The binder covered a mostly helical surface on its target, the transcription regulator PadR N-terminal domain-containing protein from Candidatus Acetothermia bacterium. That surface combined aromatic and aliphatic side chains with scattered charges, and took in loops near the target's N-terminus.

Target sequence: MAARGMLKFWVLKLLSQGSKTGYELIKEIEREVGWQPSPGSVYPLLQMLGDGGLLAARPVGNKVYWELTLEGQRYLNELWDRRKEWLKELGIKEQAVWKAFDDPNHPMRLLPRMAQLVRQAFSQGKAKEAFRILEEARDRLAKLVEEG

The design was an 84-residue minibinder with three helices.

Starting sequence: SDEEEFERKKRKTVKAAKLLLLAFIMLAGQIMASTGDEDAQRELVRLLERLRDRLAGHARRKFGEDAGRQVERAYRNLFDFFIN

All structures and outcomes described here were computed, with each design judged at its modelled interface, and none was measured. Each step was compared with the parent sequence, meaning the best design up to that point. Substitutions always refer to the binder.

## Step 1: positions 18 and 51

The binder was modified through K18→F and L51→K, and its predicted affinity fell sharply. K18 had formed a salt bridge with target E89 and touched L90, while L51 had rested against target R138. The variant could not be placed reliably, so its contacts were unknown. Losing a charge pair and putting lysine near arginine were both plausible costs. The parent sequence stayed.

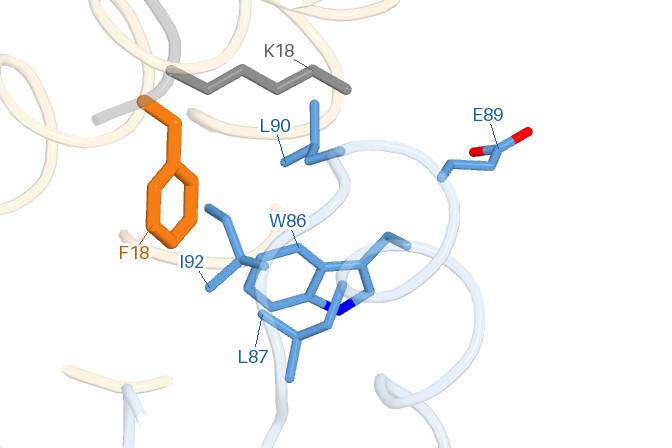
K18→F near target E89 and L90, with the old side chain gray, the new one orange and target residues blue. Each close-up shows one of several predicted models, with close polar atoms joined by dashes; the discussion ignores those that don't recur across predictions.

## Step 2: positions 15 and 54

When K15→E and R54→Y were introduced, modelled binding weakened greatly, and both were discarded. K15 had only grazed the target. R54 had formed salt bridges with target D139 and E146, whereas tyrosine offered contact with A142 and a hydrogen bond to E146. Removing a positive charge from this acidic patch probably hurt, though the substitutions were not tested separately.

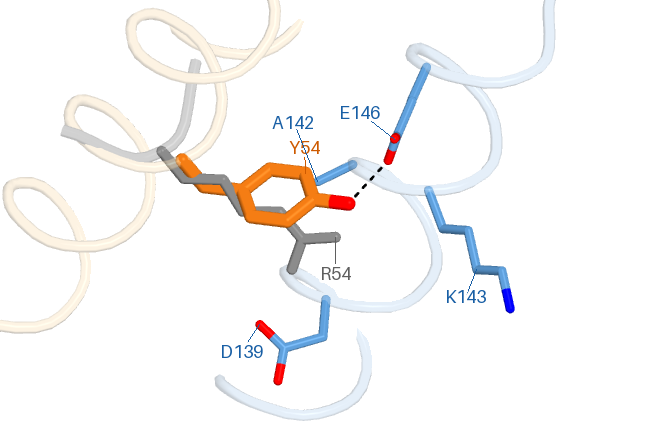
R54→Y beside target D139, A142 and E146.

## Step 3: positions 24, 43 and 83

The variant with F24→G, E43→Q and I83→F was predicted to bind on par with the parent sequence, which was retained. Glycine gave up the ring's contacts with target A137, R138 and L141, and Q43 stayed against target F131. Position 83 traded backbone hydrogen bonds with target R4 and G5 for contact with A3. The contacts did not explain why these losses were tolerated.

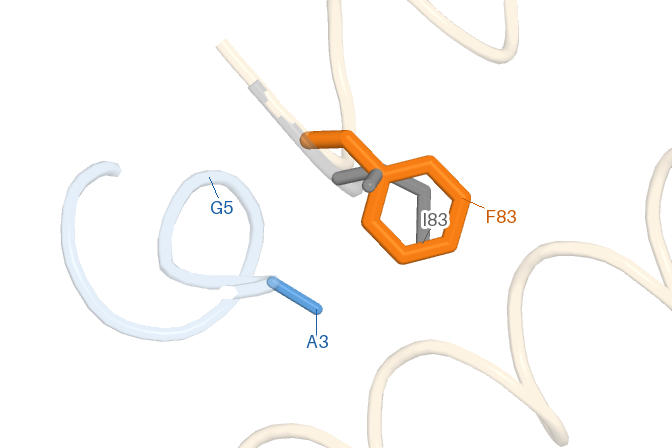
I83→F near target A3 and G5.

## Step 4: positions 20 and 24

L20→G and F24→L in the binder weakened predicted binding and were dropped. L20 had lain against target L141 and A142, but glycine scarcely reached L141. Leucine at 24 kept only target R138. Since the previous variant had tolerated glycine at 24, the loss of hydrophobic bulk or helix stability at 20 seemed the likelier cause.

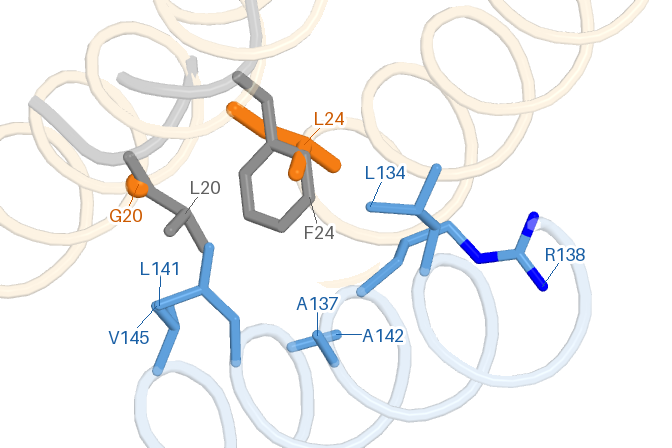
L20→G and F24→L facing target R138, L141 and A142.

## Step 5: positions 19 and 70

For L19→F with Q70→R, the predicted change in binding was essentially none. Phenylalanine kept leucine's contact with target I92 but lost L90, and R70 merely brushed target E89, where glutamine had made no lasting contact. Neither larger side chain found a firm new partner, and neither was adopted.

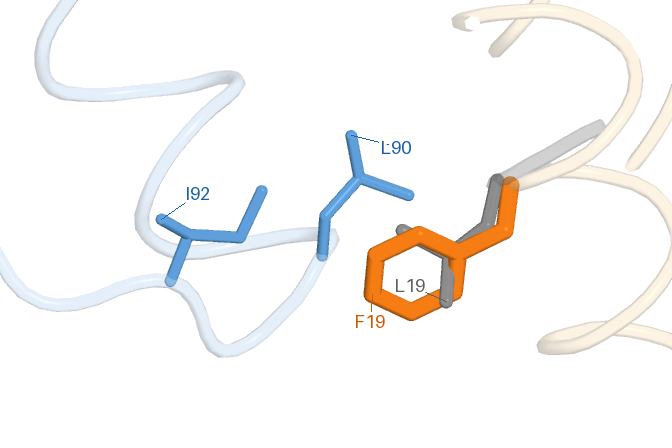
L19→F beside target L90 and I92.

## Step 6: positions 40 and 47

The binder was altered through A40→Y and L47→F, and its predicted affinity rose. A40 had touched target F122 and F131, while tyrosine met F122 and A127. F47 preserved leucine's contacts with target L134, E135 and R138, including a backbone hydrogen bond to R138. The larger rings may have filled this region more snugly, though neither could be credited alone. Both entered the parent sequence.

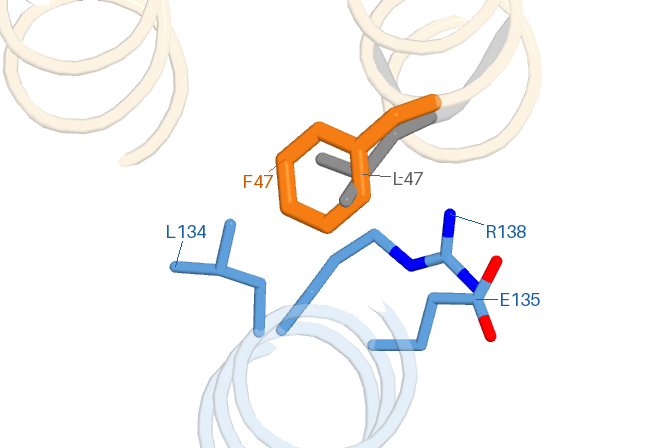
L47→F against target L134, E135 and R138.

## Step 7: positions 44 and 81

With L44→Y and F81→A introduced, computed binding weakened, so the pair was set aside. Y44 kept target F131 and added L134. F81 had nestled among target F9, L79, R83 and W86, whereas alanine made only a backbone hydrogen bond to R83. Emptying that partly aromatic site probably outweighed any gain at 44.

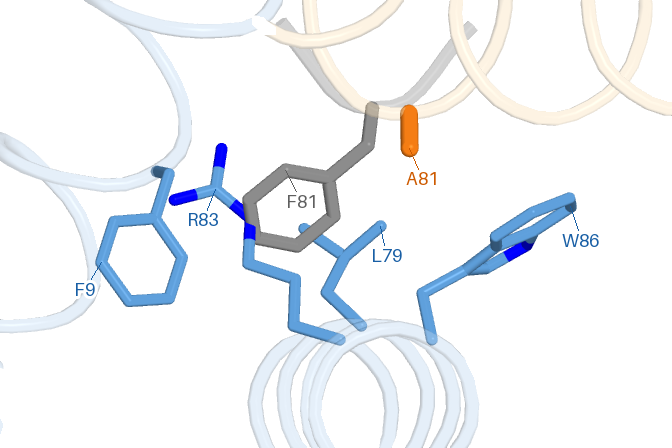
F81→A among target F9, L79, R83 and W86.

## Step 8: positions 12 and 43

The K12→S and E43→L variant was assessed next, and its predicted binding roughly matched that of the parent sequence. Position 12 had no persistent target contact in either form. Leucine at 43 lay against target F131, as glutamate and glutamine had, suggesting that this contact needed no particular charge. Neither substitution was kept.

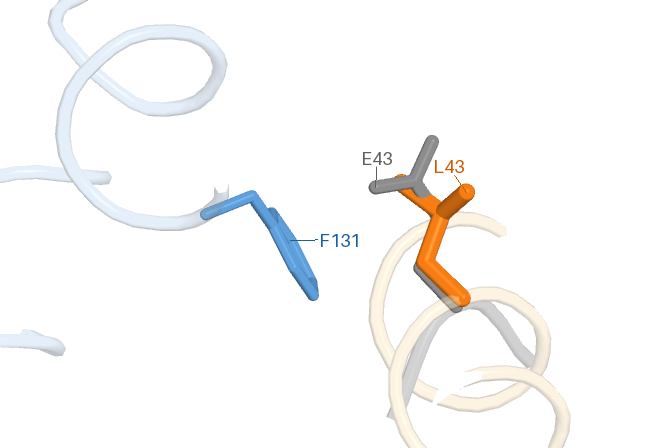
E43→L beside target F131.

## Step 9: positions 54 and 82

R54→I and F82→M reduced modelled binding and were not carried forward. M82 preserved phenylalanine's contacts with target M6 and W86, along with the backbone hydrogen bond to M6. I54 lost the salt bridges to target D139 and E146 and only skimmed the surface. As in step 2, a decline accompanied the loss of arginine, suggesting that its charge mattered.

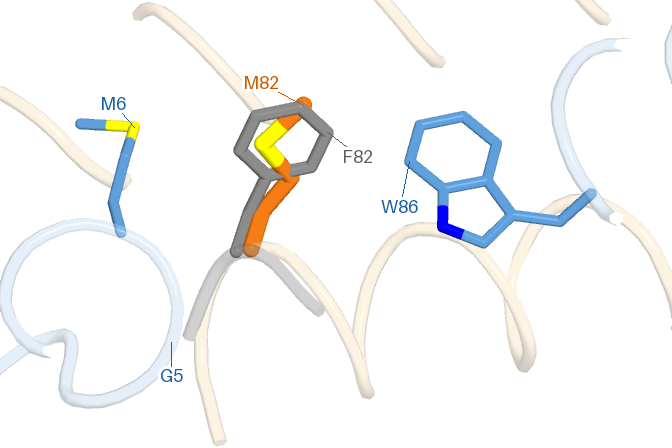
F82→M near target G5, M6 and W86.

## Step 10: positions 32 and 78

For M32→I with L78→H, the computed change in binding was a decrease, and the parent sequence stood. I32 kept target A3 and added A2. H78 still touched target W86, but binder L22 lost its hold on target W86 and L90. The more polar histidine may have unsettled this hydrophobic cluster.

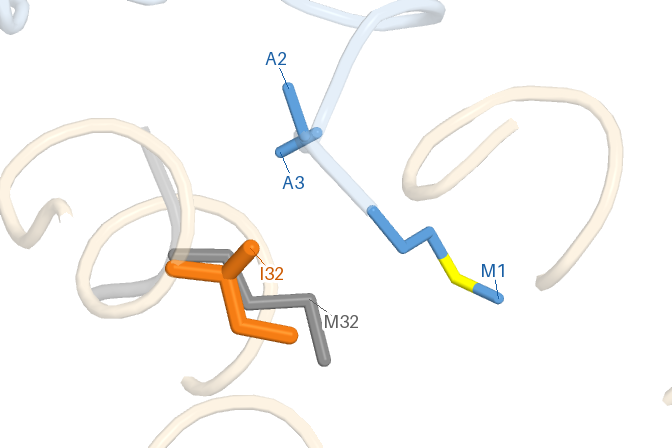
M32→I near target M1, A2 and A3.

## Step 11: positions 40 and 84

The binder received Y40→M and N84→H, and its predicted affinity fell. Methionine retained target F122 but lost A127. N84 had made a backbone hydrogen bond to target K8, whereas histidine only grazed G5 and K8. Either the missing ring or the missing bond could have been responsible, and both substitutions were dropped.

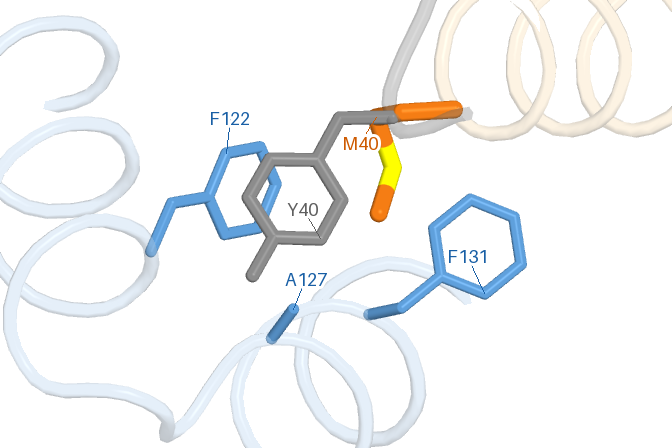
Y40→M beside target F122, A127 and F131.

## Step 12: positions 22 and 23

When L22→Y and A23→V were introduced, predicted binding weakened, leaving the parent sequence in place. Y22 kept leucine's contact with target L90 but lost W86, while valine, like alanine, hardly reached target L111. Binder M26 also lost target M108 and L111, and binder F81 lost target F9. The added bulk may have displaced neighbouring side chains.

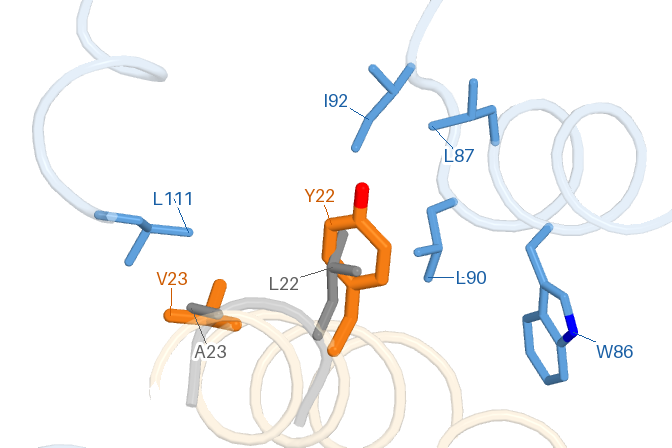
L22→Y and A23→V near target W86, L90 and L111.

## Step 13: positions 20 and 55

The variant carrying L20→K and L55→A was predicted to bind far more weakly than the parent sequence and was discarded. Between them, the leucines had covered target L141, A142 and V145. No trustworthy arrangement of the new complex emerged. Putting a charge against this nonpolar patch while shrinking another side chain on it was a plausible cause.

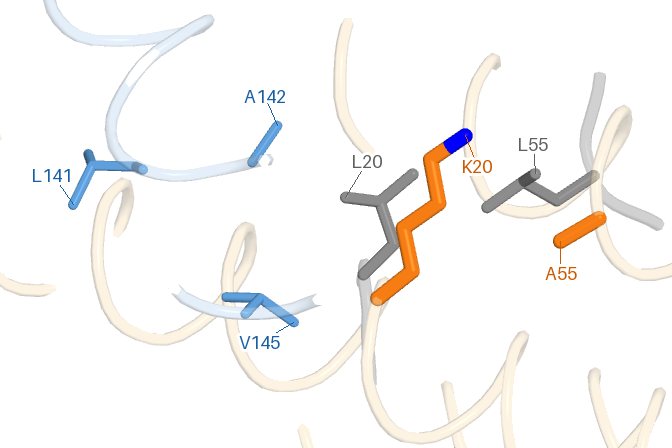
L20→K and L55→A near target L141, A142 and V145.

## Step 14: positions 31 and 62

I31→L and K62→E lowered computed affinity, and neither was retained. L31 kept isoleucine's contacts with target A115 and V118 but lost F122. K62 had lightly touched target E146, while glutamate found no stable partner. Altered branching at 31 or an added negative charge near the target's acidic end could have accounted for the decline.

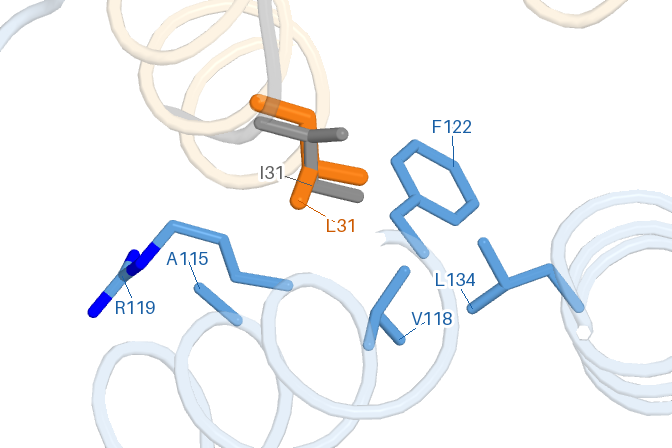
I31→L beside target A115, V118 and F122.

## Step 15: positions 30 and 34

For Q30→M with S34→D, the predicted change in binding was an increase. Methionine gave up glutamine's hydrogen bond to target W35 but still touched M6, W35 and P112, adding L111, A115 and a backbone hydrogen bond to R119. Where S34 had simply rested on target R119, aspartate formed a salt bridge with it and hydrogen bonds to target S38 and S41. Each side chain appeared to suit its surroundings, one nonpolar and one polar, and both joined the parent sequence.

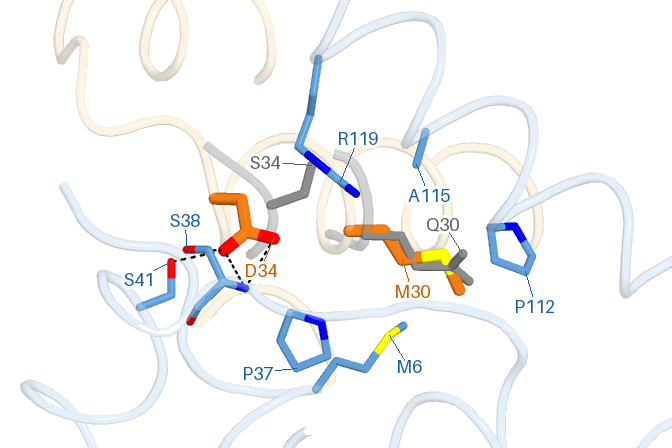
Q30→M and S34→D among target M6, S38, S41, P112, A115 and R119.

## Step 16: positions 15 and 78

The binder was changed through K15→I and L78→W, and its modelled affinity fell. Position 15 remained at the fringe of the interface. W78 touched target W86 and L90 as leucine had, but binder L22 lost both, echoing step 10. A ring at 78 seemed to interfere with that neighbour. Neither substitution was kept.

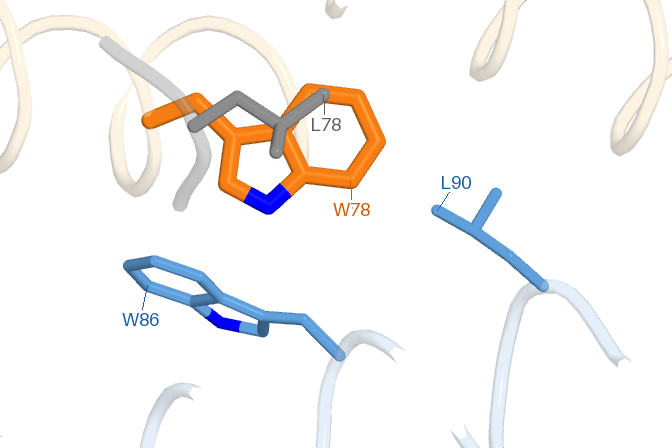
L78→W against target W86 and L90.

## Step 17: positions 40 and 74

With Y40→F and A74→I introduced, predicted binding stayed about the same, and the parent sequence was retained. F40 kept target F122 and exchanged A127 for F131. Unlike alanine, I74 reached target W86, E89 and L90. Losses elsewhere, including that between binder I31 and target F122, may have offset this gain.

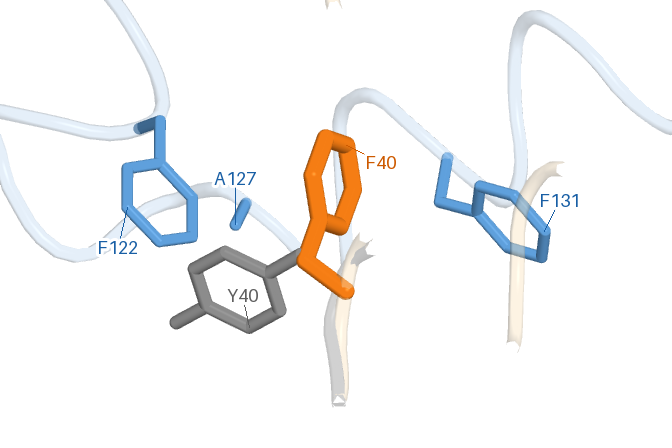
Y40→F beside target F122, A127 and F131.

## Step 18: positions 17, 34 and 77

The variant with A17→S, D34→S and N77→L was predicted to bind more strongly than the parent sequence, and all three substitutions were kept. Position 17 still only brushed target V145. The restored S34 lost aspartate's salt bridge and its bonds to target S38 and S41, but hydrogen-bonded to W35. N77 had lacked a consistent partner, whereas leucine lay against target E85, W86 and E89. This added packing was a plausible source of the gain, although no variant isolated it.

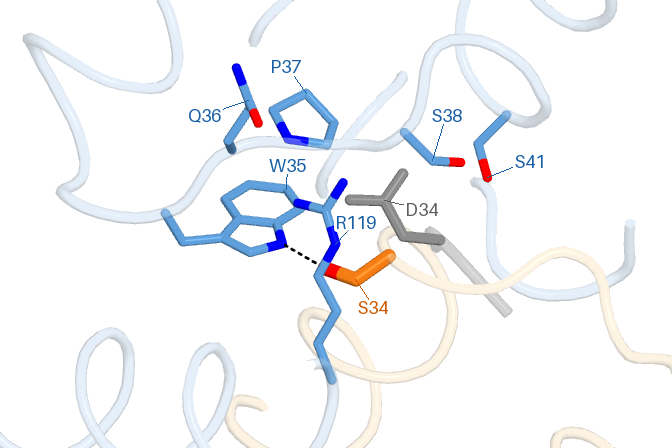
D34→S near target W35, S38, S41 and R119.

## The resulting design

The design from step 18 was the best overall, with predicted binding far stronger than that of the start. It carried A17→S, Q30→M, A40→Y, L47→F and N77→L.

Final sequence: SDEEEFERKKRKTVKASKLLLLAFIMLAGMIMASTGDEDYQRELVRFLERLRDRLAGHARRKFGEDAGRQVERAYRLLFDFFIN

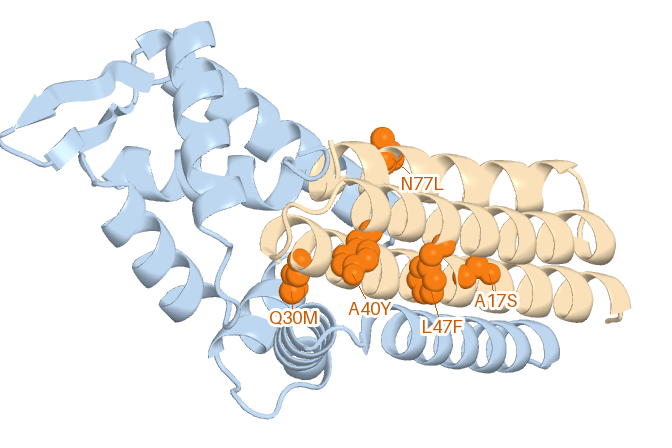
The whole final complex, with the target pale blue, the binder pale orange and side chains that differ from the start as orange spheres.

## What the predictions favored

Because substitutions came in groups, the preferences at single positions were inferences. The predictions favored a broad, closely fitted hydrophobic face. Binder L22, L77, L78 and the aromatic F81 surrounded target W86, while binder L20 and L55 covered the patch around target A142. Methionine at binder position 30 and isoleucine at 31 suited the surface around target A115. Aromatic rings were favored at binder positions 40 and 47, facing target F122 and the stretch from L134 to R138, respectively.

The favored designs also kept positive side chains opposite the target's acids, with binder K18 at target E89 and binder R54 at target D139 and E146. Binder residues 82 to 84 made backbone hydrogen bonds to the target's N-terminal segment. Binder position 34 accepted small polar side chains, and position 43 tolerated varied chemistry.

The predictions argued against removing the salt bridges at 18 and 54, putting glycine or a charge at 20, and stripping the ring from 81. They also disfavored rings at 22 and 78, where leucines appeared to share the surface of target W86 and L90 best.